# Designing a minibinder against a flavodoxin-like protein

The target is a flavodoxin-like domain-containing protein from Bacteroidales.

Target sequence: MSTMKTRILALLTLVVMCTAGTFAQDRKILVAYFSWSGNTQHVAEYIARQTGGTLFRIEPVKPYPTEYTPCTEVAKAEKEQNARPAIKNRVADWDSYDTVFIGCPVWWWTAPMIINTFAESYNFKGKTVVPFCTYASTYRDETLAKIAELTPDARHLKGFGAVDRNTEGITEWLKEIKLAK

Starting binder sequence: MKVDKPKIIEVNGKKIKIVPFEYNKNGDLLVFVFEYDKETGEWRPLTDENLYPITIKELEKLLEAMQ

The predicted pose of the binder on its target:
Amino acid sequence: MSTMKTRILALLTLVVMCTAGTFAQDRKILVAYFSWSGNTQHVAEYIARQTGGTLFRIEPVKPYPTEYTPCTEVAKAEKEQNARPAIKNRVADWDSYDTVFIGCPVWWWTAPMIINTFAESYNFKGKTVVPFCTYASTYRDETLAKIAELTPDARHLKGFGAVDRNTEGITEWLKEIKLAK
Amino acid sequence: MKVDKPKIIEVNGKKIKIVPFEYNKNGDLLVFVFEYDKETGEWRPLTDENLYPITIKELEKLLEAMQ
């Protein structure tokens, strides 16, 4: 009698501890982004609030020009040269993140080359990548596809494009991909 | 629309500057596009953070959205 009741209580305690341990196991989300004039930063901050994710701003060692035309020239040269602009900061605790959002504006019809640098700097095996971008009118799909192409070892969820800094539709998208908190 | 040199137009009370760049492989003219900001006195890119020239067709779509 007491031996069987003790075994049943221990089994129930183990099940509760297993489920509590499983429930307490972090599904950590990183929201990594590059932003030049702030639109992508605004969208990334919204995604982080809606997912509980940790923000990571990808910061170049060499700052891009703040004026539009000089920046377009630097961006064009980077693309033509297949450059890897250096990043001055690094994600802490990379292995702790299961899901990584990667976001950027559209530069010269695709993702900025600094996104190549970021994607090549980490191991994505076993992770989920969620592309996002900010765009004006075109090249949304091409930019999202480039981000996925740069992370071939990852699993990919449906990406999102925001017009400028407009966050409309983001919460619905995050629910669709089951990442809204 | 024909743009052989920088051109300023007005759309819904806003000044838009169109600057020709190059032709793409399909023969479409690519342009850089700016909106005048009365508060700063500066021309701001219509494509904002997005760094690329657009076709005239793409520009016309953006201008329609401004109305």

All structures and changes in binding described here are computed predictions, not laboratory measurements.

## The binding loop and its neighboring strand

The first candidate makes the binder substitutions E49->M, N50->L and L62->I, and is predicted to weaken binding greatly. In the starting design, E49 hydrogen-bonds to target S35, T40 and the backbone from W36 to N39, while N50 rests against target V106 and Y135. Methionine cannot reproduce that polar network, which may explain why no reliable complex emerges, although the substitutions are not separated. The starting design remains the incumbent, the best design so far.

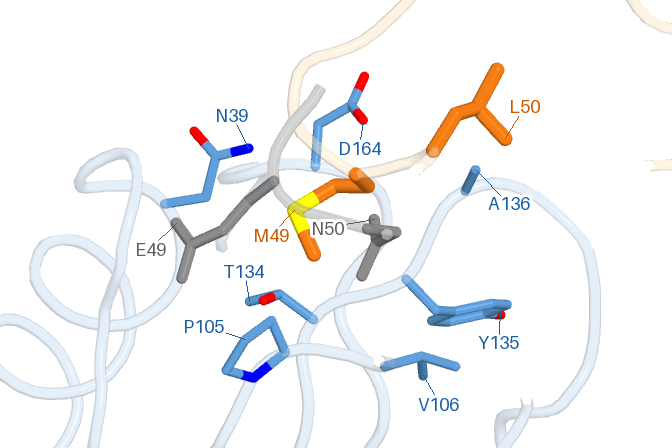
E49->M and N50->L near target N39, V106 and Y135, with old side chains in gray, new ones in orange and target residues in blue. Dashes in these pictures mark polar contacts in a single prediction; some don't hold up in repeat predictions, and the text doesn't count them.

Combining D48->E, E49->Q and E58->L is computed to be unfavorable. The incumbent's D48 hydrogen-bonds to target N39, and its helix residue E58 to target T138. Glutamine keeps the shape of E49 without its charge, and a leucine side chain cannot hydrogen-bond. Either could matter, but the new contacts are too uncertain to tell.

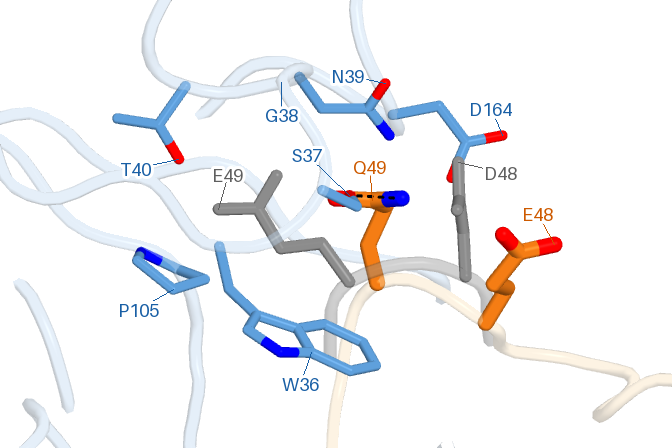
E49->Q and D48->E beside target W36 to T40 and D164.

With L30->F, F34->L and Y52->W, binding is predicted to diminish sharply. Binder strand residues L30 and F34 originally touch target W109 and Y68, respectively, and binder Y52 lies among target V106, W109 and Y139. The candidate has no dependable placement, suggesting that hydrophobic character alone is insufficient when shapes change.

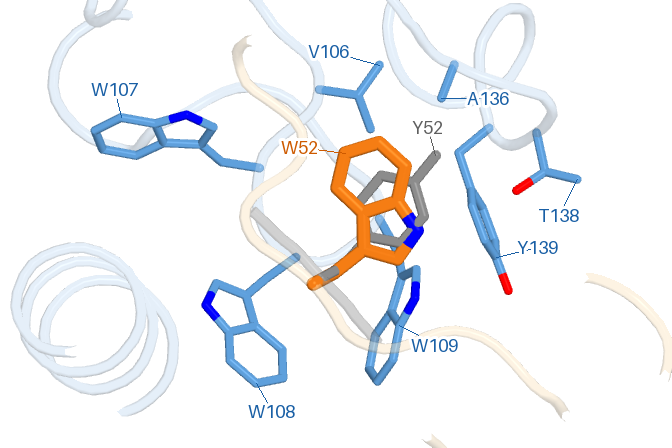
Y52->W among target V106, W109, T138 and Y139.

The set F32->N, T47->A and L51->I is predicted to be deleterious. In the incumbent, F32 lies against target Y68 and W108, T47 hydrogen-bonds to target Y68, and L51 fills a pocket formed by target W36, Y68, C71, T72 and W107. Losing a ring, losing a hydroxyl and moving a side-chain branch could each contribute; the resulting interface is unresolved.

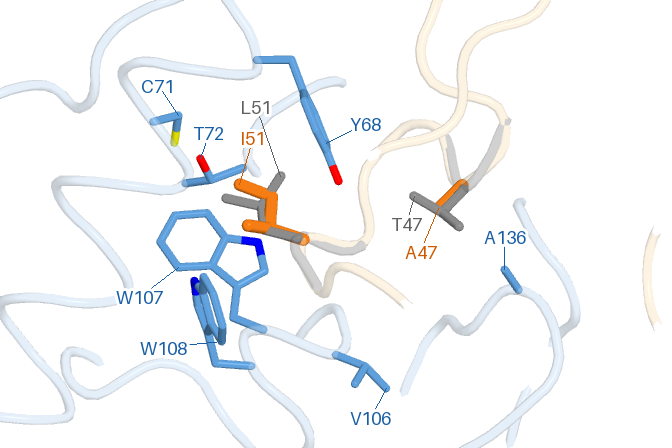
L51->I and T47->A near target Y68, C71, T72 and W107.

Alone, D48->Y is predicted to be neutral, so the incumbent stays. Aspartate bonds to target N39 but sits near the like charge of target D164, whereas tyrosine packs against D164. Binder F21 and F32 gain contacts, while binder E49 and Y52 lose hydrogen bonds. Any relief from repulsion may be offset by those losses.

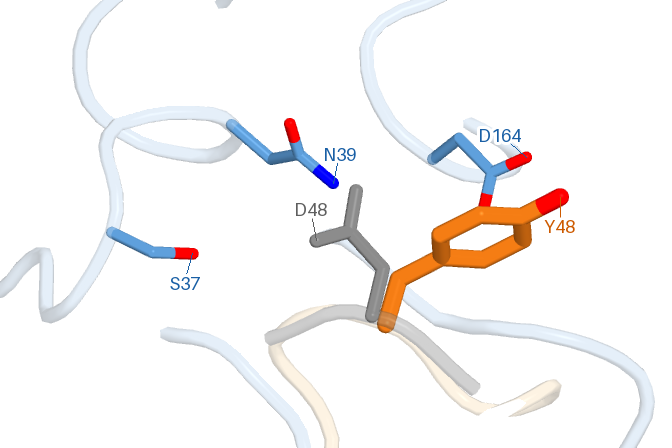
D48->Y beside target S37, N39 and D164.

The single substitution Y52->K is computed to be strongly unfavorable. It removes a tyrosine that contacts target V106, W109 and Y139 and bonds to the backbone of target T138, leaving no credible bound arrangement. A long, positively charged side chain probably suits these largely nonpolar surroundings poorly.

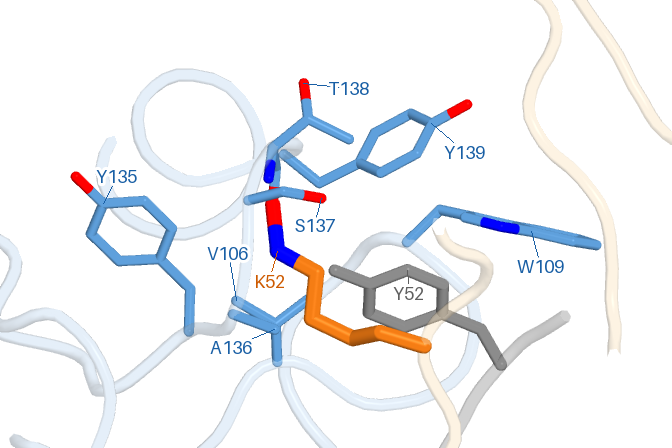
Y52->K near target V106, W109, T138 and Y139.

Together, D48->G, N50->M and L51->P are predicted to weaken binding severely. Besides filling its pocket, the incumbent's L51 makes backbone hydrogen bonds with target V106 and W108. Proline lacks the backbone NH and constrains the loop, making it a plausible cause, though the binder cannot be placed well enough to check.

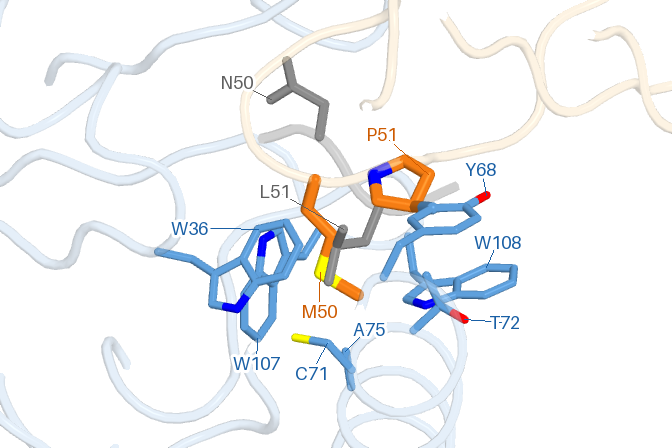
N50->M and L51->P near target W36, Y68, W107 and W108.

A candidate carrying V33->A, E49->D and N50->V is predicted to strengthen binding and becomes the incumbent, with all three carried forward. The shorter D49 keeps the negative charge but hydrogen-bonds to target S37, N39 and T134. Binder V50 lies against target Y135 and A136, and its backbone bonds to target Y68, which loses its bond to binder T47. Binder A33 makes no persistent target contact. A better-seated loop is a reasonable inference, but no single substitution can take the credit.

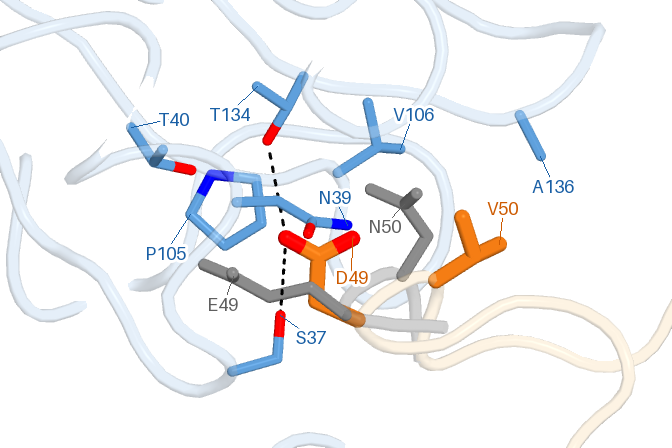
E49->D and N50->V beside target S37, N39, T134 and A136.

## The sheet and the aromatic contacts

Applied to this incumbent, F32->V, D48->E and Y52->D are predicted to be highly deleterious. Binder D48 only grazes the target beforehand, but F32 and Y52 both lean on target W108 and neighboring aromatic residues. Removing both rings while adding negative charge may be why the complex is no longer well defined.

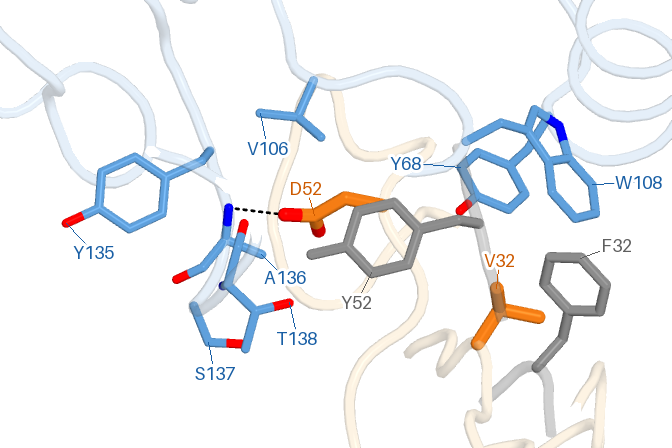
Y52->D and F32->V near target Y68, V106, W108 and T138.

E22->G leaves predicted binding essentially unchanged and is not retained. Neither residue at this binder strand position makes a lasting contact with the target, consistent with the neutral result.

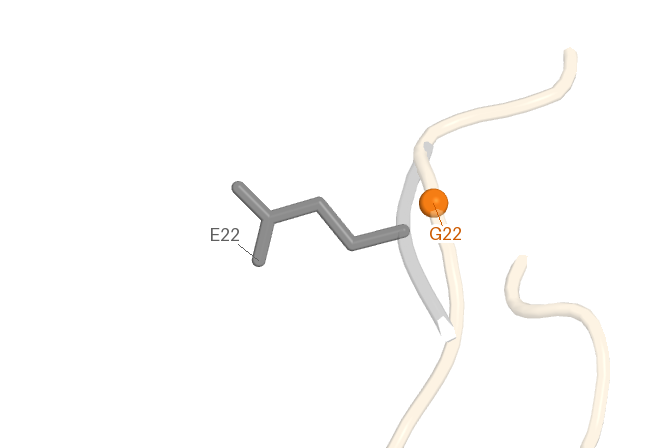
E22->G, with no target residue close enough to be drawn.

Taken by itself, F32->V is predicted to diminish binding drastically. The phenylalanine spans target Y68 and W108, and without it no convincing complex forms in the model. Valine is hydrophobic and suits a strand, but is probably too short to bridge these rings.

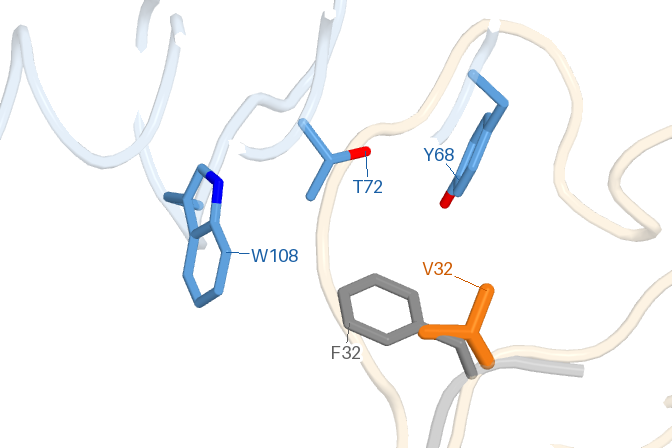
F32->V beside target Y68, T72 and W108.

The substitutions D49->E, Y52->F and E58->Q are computed to be very unfavorable. They lengthen the acid facing target S37 and N39, remove the hydroxyl directed at target T138, and neutralize another partner of T138. Each looks conservative, and E49 is accommodated in the starting design, yet together they leave the binding mode uncertain and the cause unassigned.

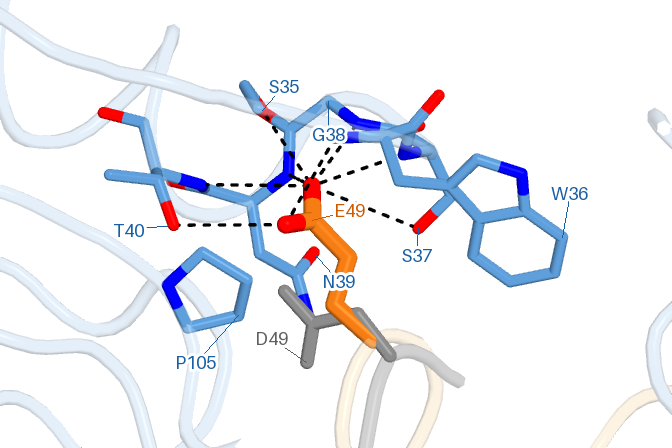
D49->E beside target S35 to T40 and P105.

## The loop's pocket and its rim

L30->I, V50->M and L51->I are jointly predicted to weaken binding. Binder I30 scarcely reaches target W109, and M50 keeps target A136 but loses Y135. Binder I51 remains in the pocket but gives up contact with target C71 and the backbone bond to target V106. Several small losses of fit appear to accumulate despite similar hydrophobicity.

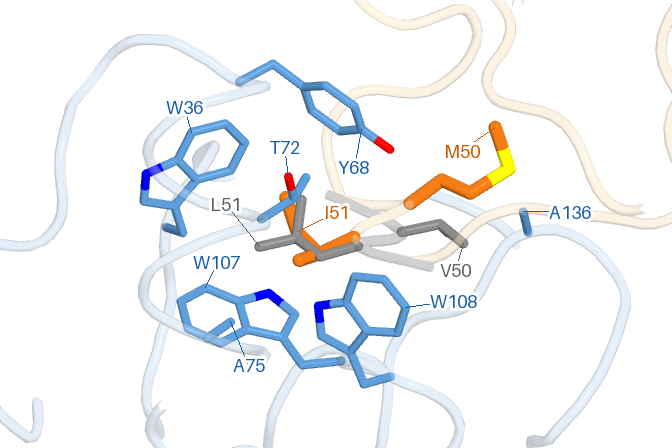
L51->I and V50->M near target W36, Y68, W107 and A136.

For F34->L, V50->F and L51->M, the predicted effect is strongly deleterious. All three original residues touch target Y68, through packing or, for V50, a backbone bond. Reshaping them together may spoil the fit around that ring, but there is no trustworthy new geometry to inspect.

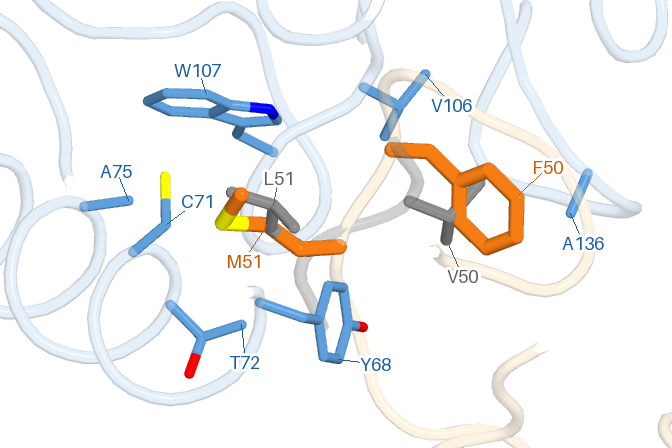
L51->M and V50->F near target Y68, C71, V106 and W107.

Introducing F21->W, Y52->N and L62->M is predicted to boost binding, and this candidate becomes the incumbent. Binder N52 exchanges tyrosine's bonds to target T138 for bonds to the backbone of target W108 and W109, while still packing against both. Binder W21 keeps the contacts with target K76 and W108, and M62 has no regular target partner. Elsewhere, binder T47, V50 and E58 gain contacts with target Y68, V106 and S137, respectively. A small neutral amide evidently can replace the ring, although its share of the gain is not isolated.

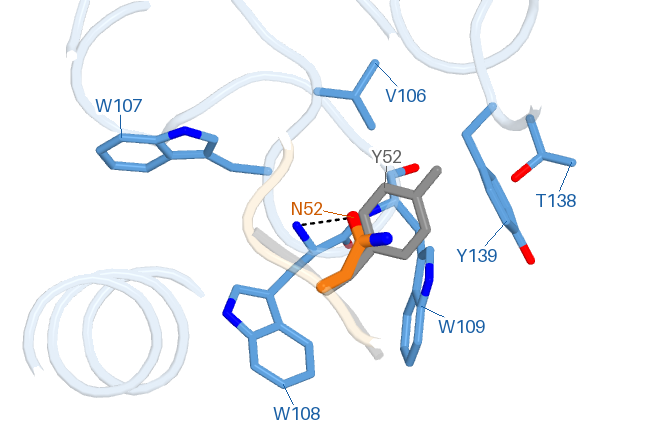
Y52->N beside target W108, W109, T138 and Y139.

The combination D48->G, L51->P and N52->H is computed to be markedly unfavorable. Proline again threatens the backbone pairing with target V106 and W108, and histidine may not reproduce asparagine's bonds to target W108 and W109. As with the earlier proline candidate, the binder's position cannot be established.

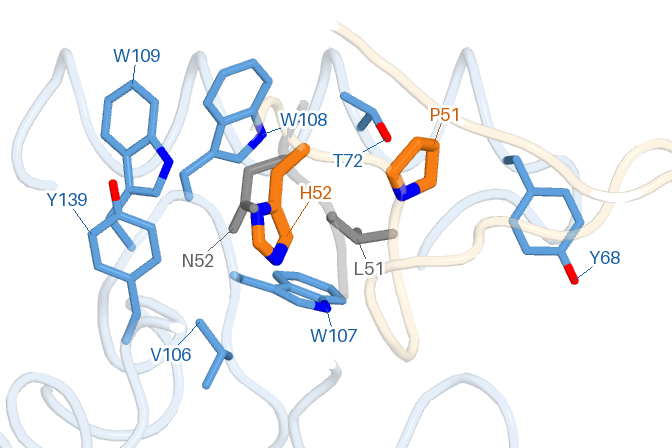
L51->P and N52->H near target Y68, V106, W108 and W109.

On its own, V50->A is predicted to diminish binding. Alanine preserves the backbone bond to target Y68 but loses valine's packing against target V106, Y135 and A136, and binder N52 loses its bond to target W108. Valine's extra methyl groups probably help seat the loop.

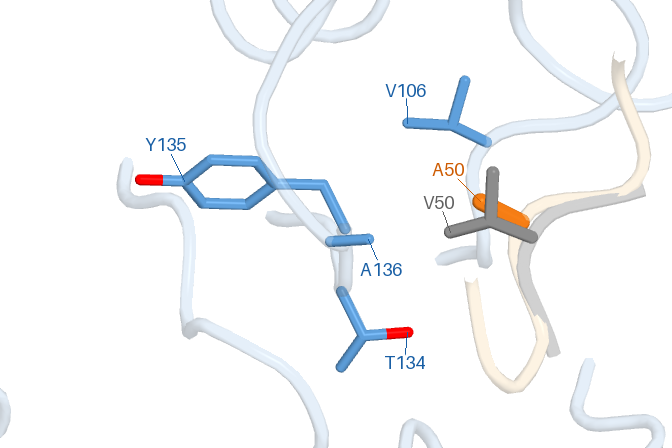
V50->A beside target V106, Y135 and A136.

Made alone, D48->G is predicted to be highly beneficial and is kept. Aspartate's bond to target N39 disappears, as does its charge near target D164; glycine merely brushes target W36, Y68 and D164. Relief of repulsion may help, but tyrosine also removes the charge and is neutral in the earlier background, so small size or backbone freedom may matter too. The contacts do not fully explain the gain, since binder V50 also loses its contact with target V106. Both earlier candidates containing G48 also contain P51, illustrating how companion substitutions may conceal a useful one.

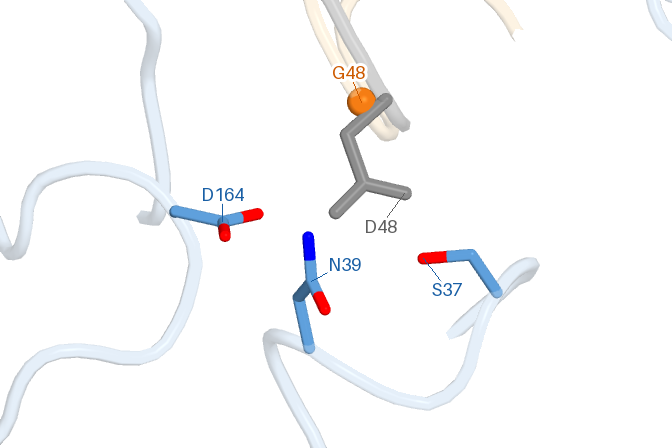
D48->G beside target S37, N39 and D164.

## The whole interface

The best design carries F21->W, V33->A, D48->G, E49->D, N50->V, Y52->N and L62->M, and is predicted to bind far more strongly than the starting design.

Final binder sequence: MKVDKPKIIEVNGKKIKIVPWEYNKNGDLLVFAFEYDKETGEWRPLTGDVLNPITIKELEKMLEAMQ

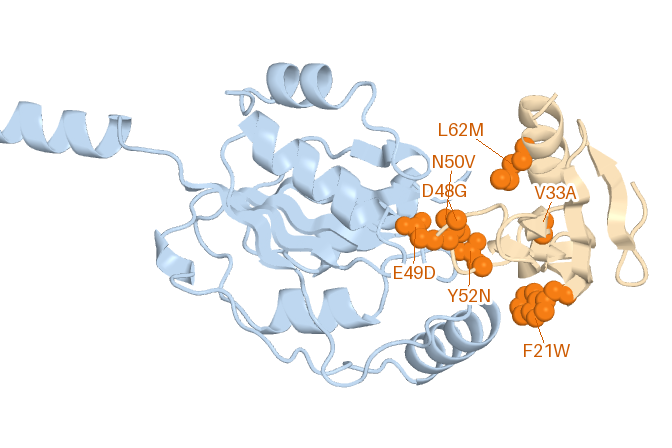
The final complex, with the target in pale blue, the binder in pale orange and side chains that differ from the start as orange spheres.

The predictions favor a binder whose central loop combines compact side chains with backbone hydrogen bonds. Single substitutions support glycine at binder position 48, near target D164, and valine at 50, against target Y135 and A136. Grouped substitutions support, less directly, aspartate at 49 near target N39 and T134, leucine at 51 in the pocket lined by target W36, Y68 and W107, and asparagine at 52 along the backbone of target W108 and W109.

Around the loop, the predictions favor hydrophobic cover for the target's aromatic residues, most clearly binder F32 across target Y68 and W108. Binder W21, L30, F34, P45 and P53 extend that cover, while binder E58 hydrogen-bonds to target S137 and T138. The predictions argue against shrinking binder F32 or V50, placing lysine at 52 or keeping an acid at 48, and, more tentatively, against replacing L51, especially with proline, or removing the acid at 49.